User: The target is a bacterial thiamine pyrophosphate enzyme N-terminal TPP-binding domain-containing protein.

Target sequence: MIEAGQFLDAAKRQGIVFFTGVPCSFLTPLMNAAISDAQTRYVGATSEGEAVAIAAGAWLAGRDTAVMCQNSGLGNAVNPITSLNHPFAIPTLMIVTWRGAPGLTDEPQHELMGRITQPMLDLIGARRLDFPENAADVESCLAQAARLMRETGQPVALIQQGRGGRNTAGGAGSWKTRAFADCRFRCCRCRGTAHRHA

Starting nanobody: QVQLVESGGGLVQAGGSLRLSCTASGRDLDDMVAAWFRQAPGKEREFLATVLLATGISYYMDSVKGRFTISRDKGKNTVYLQMDSLKPEDTAVYYCTAFDGFSGESSYWGQGTQVTVSS

Predicted complex (target, then binder):
Amino acid sequence: MIEAGQFLDAAKRQGIVFFTGVPCSFLTPLMNAAISDAQTRYVGATSEGEAVAIAAGAWLAGRDTAVMCQNSGLGNAVNPITSLNHPFAIPTLMIVTWRGAPGLTDEPQHELMGRITQPMLDLIGARRLDFPENAADVESCLAQAARLMRETGQPVALIQQGRGGRNTAGGAGSWKTRAFADCRFRCCRCRGTAHRHA
Amino acid sequence: QVQLVESGGGLVQAGGSLRLSCTASGRDLDDMVAAWFRQAPGKEREFLATVLLATGISYYMDSVKGRFTISRDKGKNTVYLQMDSLKPEDTAVYYCTAFDGFSGESSYWGQGTQVTVSS
Repeated sequence: MIEAGQFLDAAKRQGIVFFTGVPCSFLTPLMNAAISDAQTRYVGATSEGEAVAIAAGAWLAGRDTAVMCQNSGLGNAVNPITSLNHPFAIPTLMIVTWRGAPGLTDEPQHELMGRITQPMLDLIGARRLDFPENAADVESCLAQAARLMRETGQPVALIQQGRGGRNTAGGAGSWKTRAFADCRFRCCRCRGTAHRHA
Repeated sequence: QVQLVESGGGLVQAGGSLRLSCTASGRDLDDMVAAWFRQAPGKEREFLATVLLATGISYYMDSVKGRFTISRDKGKNTVYLQMDSLKPEDTAVYYCTAFDGFSGESSYWGQGTQVTVSS
């Protein structure tokens, strides 16, 4: 099990401080951590396409960003990824829960999306990385993702397997909210001090 | 360093039109990305639209798509936001920004320009 606060701190060390998405039960602990942290911001969106575009706007305003969604919503994200992120070379970290992953039991409505999640990300030019399975891998994973974002100017996706509900080693969607802690923002002249309410 | 000044705001009736200007100094905007944001009282700053100035490729948020259009005057180093079919909910302070992907430098925020749409 990866603590949401640990993941968030690793993202903050890479300068990723602006989070958006459509709520998903597997990502609620990370969402709550981003809401509670004084140095990060979470903006909920009505659709995955809106979330991607909001993140692109925040990036244009000088913040590195992450978008959180379930794979079933990726279809809604295709337009801004192909029409905004790609041509404008706007990176974002995509944290995508993988419902219907092959070989795992899930609801029938997730079956097809489960099979095409990885090919779909490939087709729209998002680089894929494995979601860290162990707390020890979190820092290096976020550092690699941030490097790819800088090098390619394109989205980088961490695909979280859909084995939710297991504690510890059983579910990448299982998180613990960390106590609020100081973080380092990447210094940027256009960025002010971020304040958040729990 | 790019400095940006927004202008052209004012009071307009619903259904009306207004053109905002964003004039840059310190360098030419030729290859930059220009973007428009707004902030209504008590709300967070909202991204509206962006354009790749070198090619004219643009993207508009759904809330303004079809009503707002970005254009430029290269000779005046100025980007415009043409706002048509204005609604009371478009009332906000409007900000422009420019980003140069090659330098990695963040854009500046000016004081903005107030747009007030009366019903």

All structures and binding changes here are computational predictions, not laboratory measurements.

With residues numbered sequentially along each chain, what does the nanobody replacement I57F do?

Model: I57, in CDR2, rests against the target's F88. Predicted binding is far weaker with phenylalanine, so the starting nanobody remains the current lead. The mutant has no reliable pose from which to read contacts, but a rigid, wholly nonpolar ring may fit poorly here.

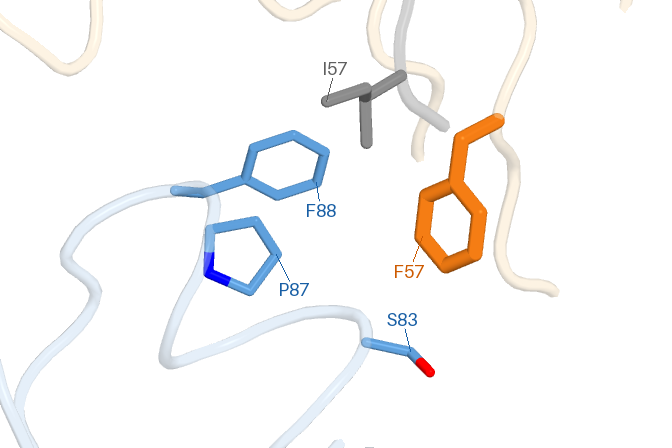
I57F, with the old side chain in gray, the new one in orange and target residues S83, P87 and F88 in blue. Each close-up shows one of several predicted models, with close polar atoms joined by dashes; some don't hold up in repeat predictions, and the text doesn't count them.

User: What about L52Y?

Model: L52, also in CDR2, touches the same target residue, F88. The replacement is predicted to diminish binding sharply and is dropped. The nanobody cannot be placed with confidence, perhaps because tyrosine is too bulky for the space that leucine fills.

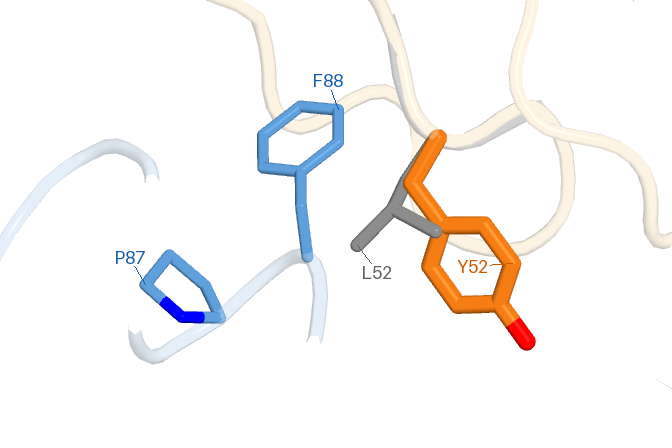
L52Y laid onto the earlier design's pose, beside target residues P87 and F88.

User: How does I57Y fare?

Model: This again replaces the isoleucine lying against the target's F88. Predicted affinity is higher, and the mutant becomes the current lead. Y57 touches the target's S83, P87 and F88 and hydrogen-bonds to the S83 backbone. Tyrosine differs from phenylalanine only by a hydroxyl, so that group probably helps settle the ring in place.

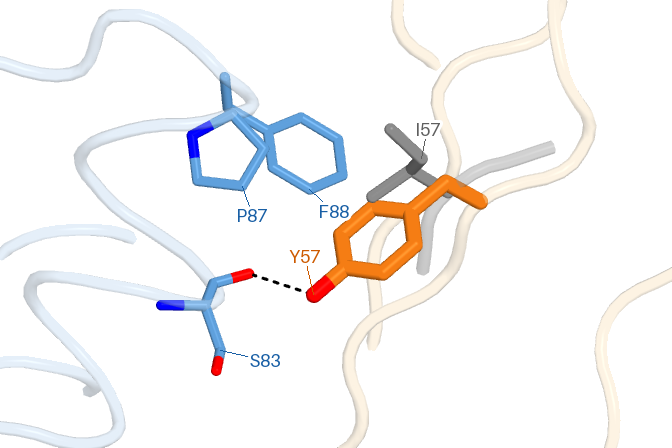
I57Y with target residues S83, P87 and F88.

User: What does V33I do on top of that?

Model: V33, in CDR1, also meets the target's F88. Predicted affinity is about the same, so valine stays. I33 still touches F88, and its extra carbon appears to find no new partner.

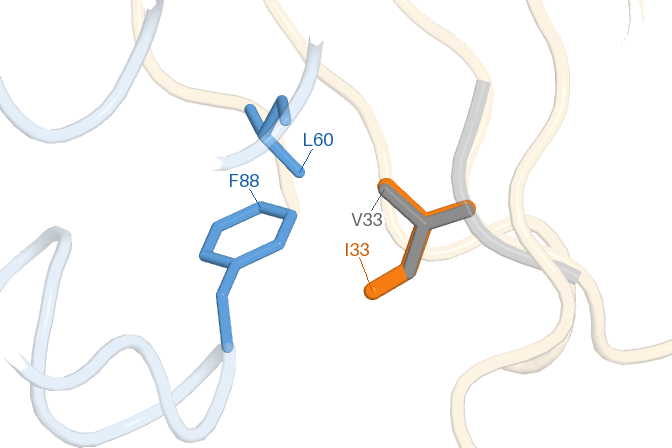
V33I near target residues L60 and F88.

User: And G101K?

Model: G101 sits in CDR3 and has no consistent contact with the target. Lysine is predicted to boost binding and joins Y57 in the current lead. K101 only grazes the target's P87 and F88, so the contacts hardly explain the gain. Replacing a flexible glycine may help the loop hold its shape.

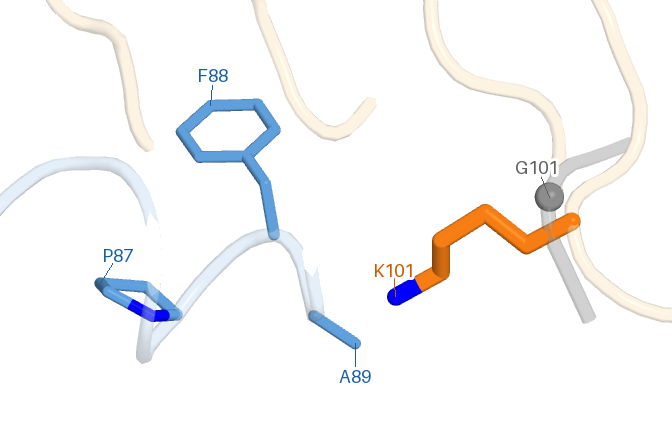
G101K with target residues P87, F88 and A89.

User: What happens with F99R?

Model: F99, in CDR3, lies against the target's W59 and L60. Predicted binding is essentially unchanged, and the replacement is not kept. R99 touches the target's W59 and G62, hydrogen-bonds to the backbones of W59 and R63, and forms a salt bridge with D64. The nanobody's V33 and A35 also reach the target's L60, and its Y59 reaches the target's F88. The cost of stripping water from a charged group may cancel these gains.

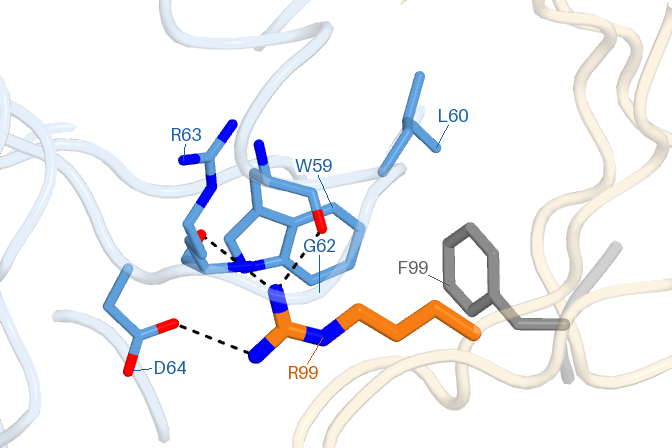
F99R among target residues W59, L60, G62, R63 and D64.

User: How does V33I do now that the nanobody carries K101?

Model: V33 still leans on the target's F88. Predicted affinity again holds level, leaving the current lead as it is. This time I33 reaches the target's L60 as well as F88, but the added nonpolar contact seems too small to matter alone.

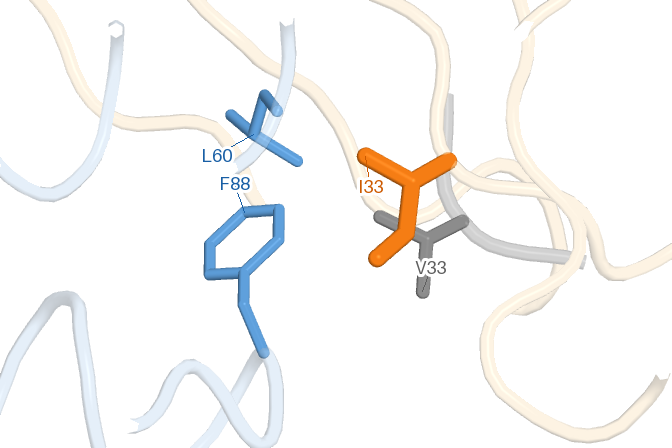
V33I beside target residues L60 and F88.

User: What about Y59H?

Model: The nanobody's Y59, in CDR2, sits against the target's S83 and L84. Histidine is computed to be strongly unfavorable and is discarded. H59 keeps the L84 contact but loses S83, and the nanobody shifts on the target. The smaller, more polar ring probably covers this helical patch too poorly to hold the orientation.

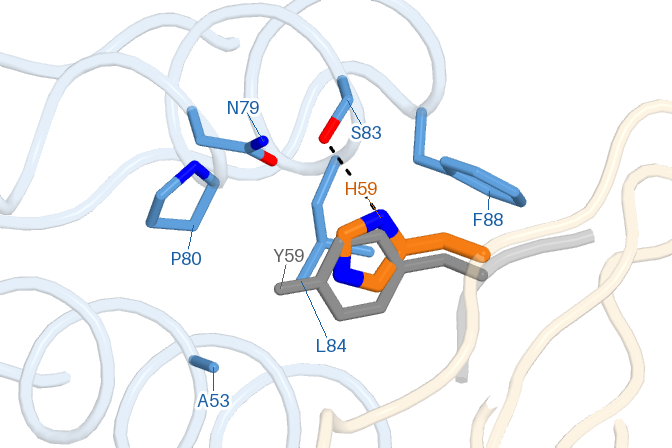
Y59H with target residues including A53, P80, S83 and L84.

User: What if Y57L, F99R and G104R come together?

Model: Y57 bonds to the target's S83 backbone and touches its P87 and F88, F99 meets the target's W59 and L60, and G104 in CDR3 has no lasting contact. Predicted binding is comparable to the current lead's, so none is adopted.

L57 retains P87 and F88 without the hydrogen bond, while R99 touches W59 and bonds to its backbone. R104 lies against the target's R150, bringing like charges close. The nanobody's V33 gains the target's L60, and its F102 gains the target's A89 and T152. Gains and losses may offset one another.

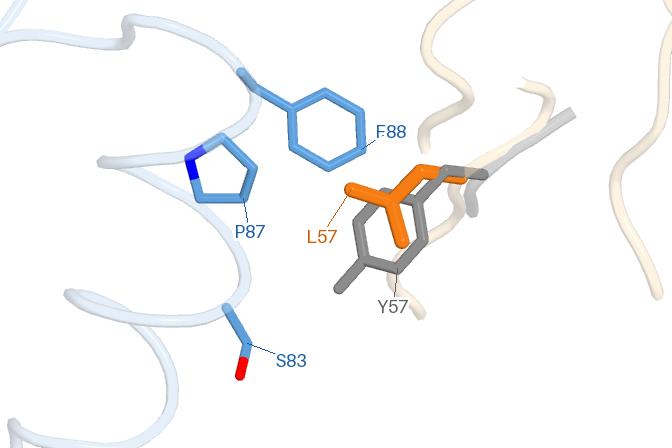
Y57L with target residues S83, P87 and F88.

User: How does Y57W turn out?

Model: It replaces the tyrosine that bonds to the target's S83 and rests on P87 and F88. Predicted affinity is much lower, so tyrosine stays. No dependable pose emerges. As with phenylalanine, a large ring lacking tyrosine's hydroxyl may be hard to accommodate.

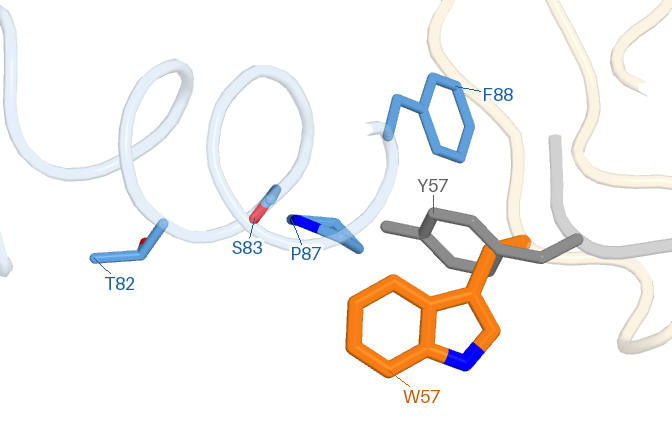
Y57W near target residues T82, S83, P87 and F88.

User: And Y57L alone?

Model: The same tyrosine contacts with the target's S83, P87 and F88 are at stake. Leucine is computed to be neutral, and the current lead stands. L57 loses the hydrogen bond but still touches P87 and F88, while the nanobody's Y59 picks up the target's A53. In this background, a smaller side chain apparently fits without needing the bond.

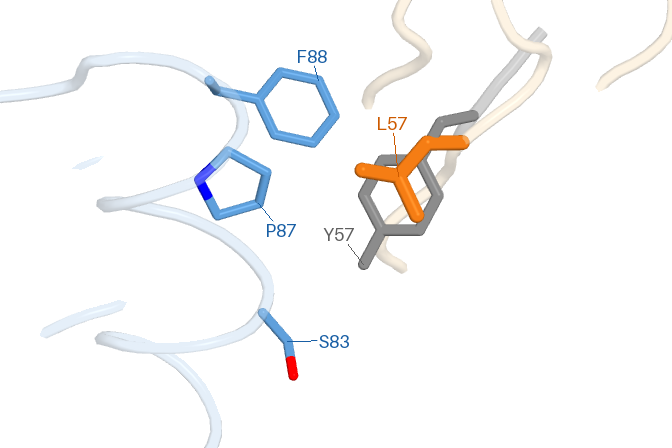
Y57L beside target residues S83, P87 and F88.

User: What do L52S, Y57A and Y59L do together?

Model: All are in CDR2, where L52 meets the target's F88, Y57 the target's S83, P87 and F88, and Y59 the target's S83 and L84. The combination is predicted to diminish binding greatly and is dropped. Its placement on the target is uncertain. Shrinking all three side chains probably removes too much contact surface, though no single replacement can be blamed.

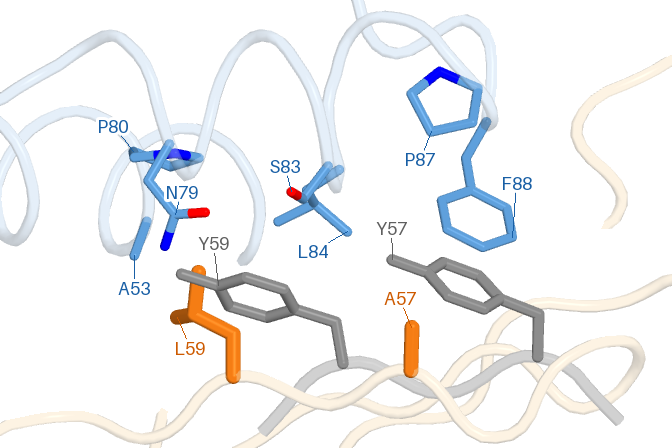
Y59L and Y57A with target residues including S83, L84, P87 and F88.

User: What about F99Y?

Model: F99 contacts the target's W59 and L60. Adding a hydroxyl leaves predicted affinity about where it was, so the mutant is set aside. Y99 keeps W59 but loses L60. Elsewhere, the nanobody's Y59 reaches the target's A53, and its K101 bonds to the target's P87 backbone. Contact with W59, which arginine also preserves, may be what this position mainly supplies.

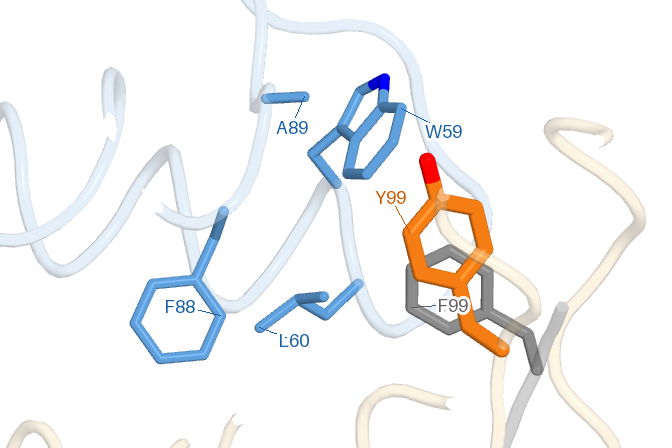
F99Y with target residues W59, L60, F88 and A89.

User: How do V33I, F99R and G104R fare in combination?

Model: Beforehand, V33 touches the target's F88, F99 touches the target's W59 and L60, and G104 has no stable partner. Predicted binding is stronger, and all three replacements enter the current lead.

I33 spans the target's L60 and F88. R99 keeps W59 and L60 and adds a hydrogen bond to the W59 backbone, while R104 rests against the target's R150 despite their like charges. The nanobody's K101 now bonds to the target's P87 backbone and touches F88 and A89.

V33I and F99R are each neutral alone, and G104R is never tested alone. The two arginines also bring no gain alongside Y57L, so the benefit may come from small effects that add up.

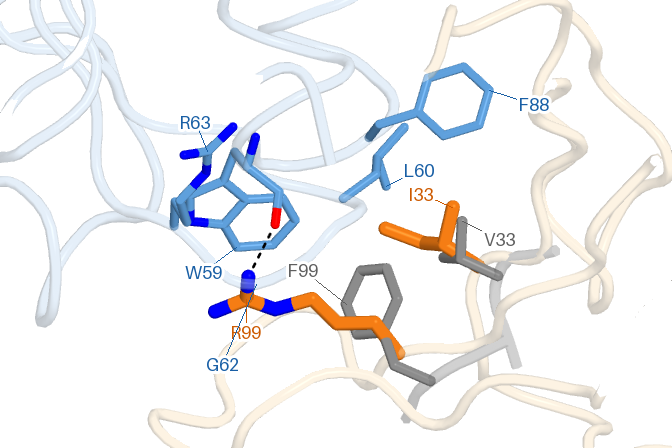
F99R and V33I with target residues W59, L60, G62, R63 and F88.

User: From there, what do L52M, T97A and K101R do?

Model: L52 touches the target's F88, T97 in CDR3 just brushes the target's L60, and K101 engages the target's P87, F88 and A89. Predicted affinity scarcely moves, and none is carried forward. M52 and A97 keep their predecessors' contacts. R101 retains the P87 backbone bond but loses F88 and A89, and the nanobody's F102 also loses A89. The swaps may preserve enough of the original chemistry to make those losses tolerable.

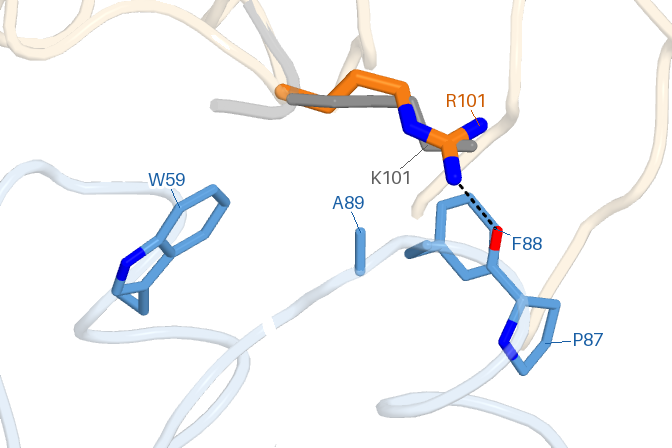
K101R near target residues W59, P87, F88 and A89.

User: What happens with R99K?

Model: R99 lies along the target's W59 and L60 and bonds to the W59 backbone. Lysine makes no real difference to predicted binding, so arginine stays. K99 loses the bond but touches both residues, suggesting that the side chain's reach matters more than that bond.

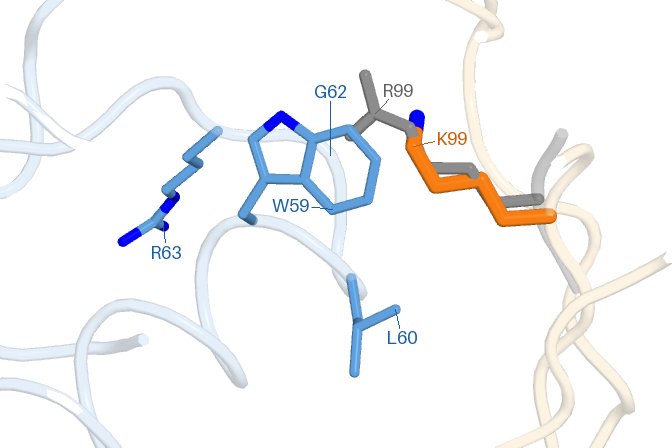
R99K with target residues W59, L60, G62 and R63.

User: And Y57D?

Model: Y57 still bonds to the target's S83 backbone and covers P87 and F88. Predicted affinity is similar with aspartate, and the current lead keeps tyrosine. D57 touches only F88, while the nanobody's Y59 gains the target's A53. The contacts do not readily explain this tolerance, though the broader CDR3 interface may reduce reliance on position 57.

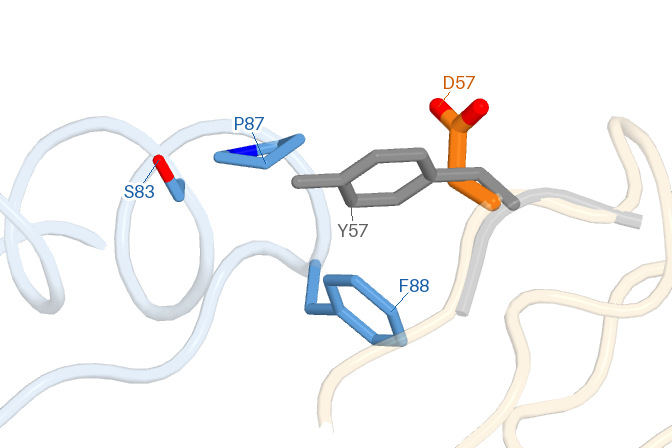
Y57D beside target residues S83, P87 and F88.

User: What does S107Y do?

Model: S107, in CDR3, hydrogen-bonds to the target's L60 backbone and touches A61. The replacement is computed to be neither favorable nor unfavorable and is not kept. Y107 gives up both contacts for the target's G62, and the nanobody's Y59 gains the target's F88, in what looks like an even trade.

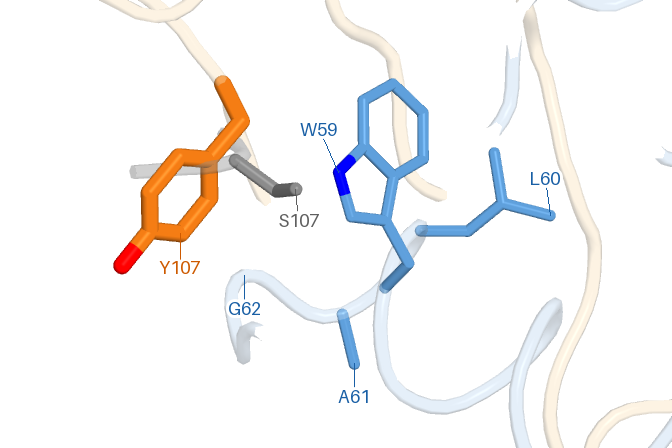
S107Y with target residues W59, L60, A61 and G62.

User: Which design is best overall?

Model: It is the mutant carrying V33I, I57Y, F99R, G101K and G104R. Its predicted affinity is far higher than the starting nanobody's, and its interface is modelled with confidence.

Final sequence: QVQLVESGGGLVQAGGSLRLSCTASGRDLDDMIAAWFRQAPGKEREFLATVLLATGYSYYMDSVKGRFTISRDKGKNTVYLQMDSLKPEDTAVYYCTARDKFSRESSYWGQGTQVTVSS

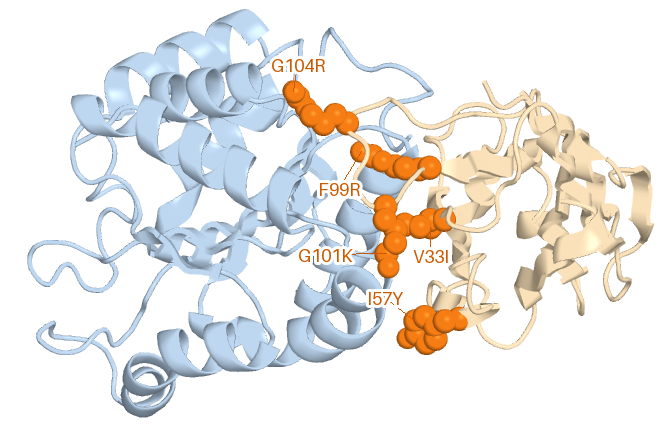
The whole final complex, with the target in pale blue, the nanobody in pale orange and the side chains that differ from the start as orange spheres.

User: What does this target want from a binder?

Model: The predictions favor covering the target's L60 and F88, both on helices, with compact, largely nonpolar side chains, here the nanobody's I33, T50 and L52. They also favor tyrosine at nanobody position 59, against the target's S83 and L84. At position 57, tyrosine improves on isoleucine, although leucine and aspartate are tolerated in later backgrounds.

In CDR3, position 99 accepts aromatic or long basic side chains that reach the target's W59, and lysine is preferred to glycine at 101, beside the target's P87. The nanobody's I33, R99 and R104 show a predicted benefit only as a set. Its framework residues F37, F47, M61 and W109 cover the target's helical stretch from A53 to A61, and its E44 pairs with the target's R41, but their importance is untested.

The predictions argue against phenylalanine or tryptophan at nanobody position 57, tyrosine at 52, histidine at 59, and shrinking those three CDR2 side chains at once.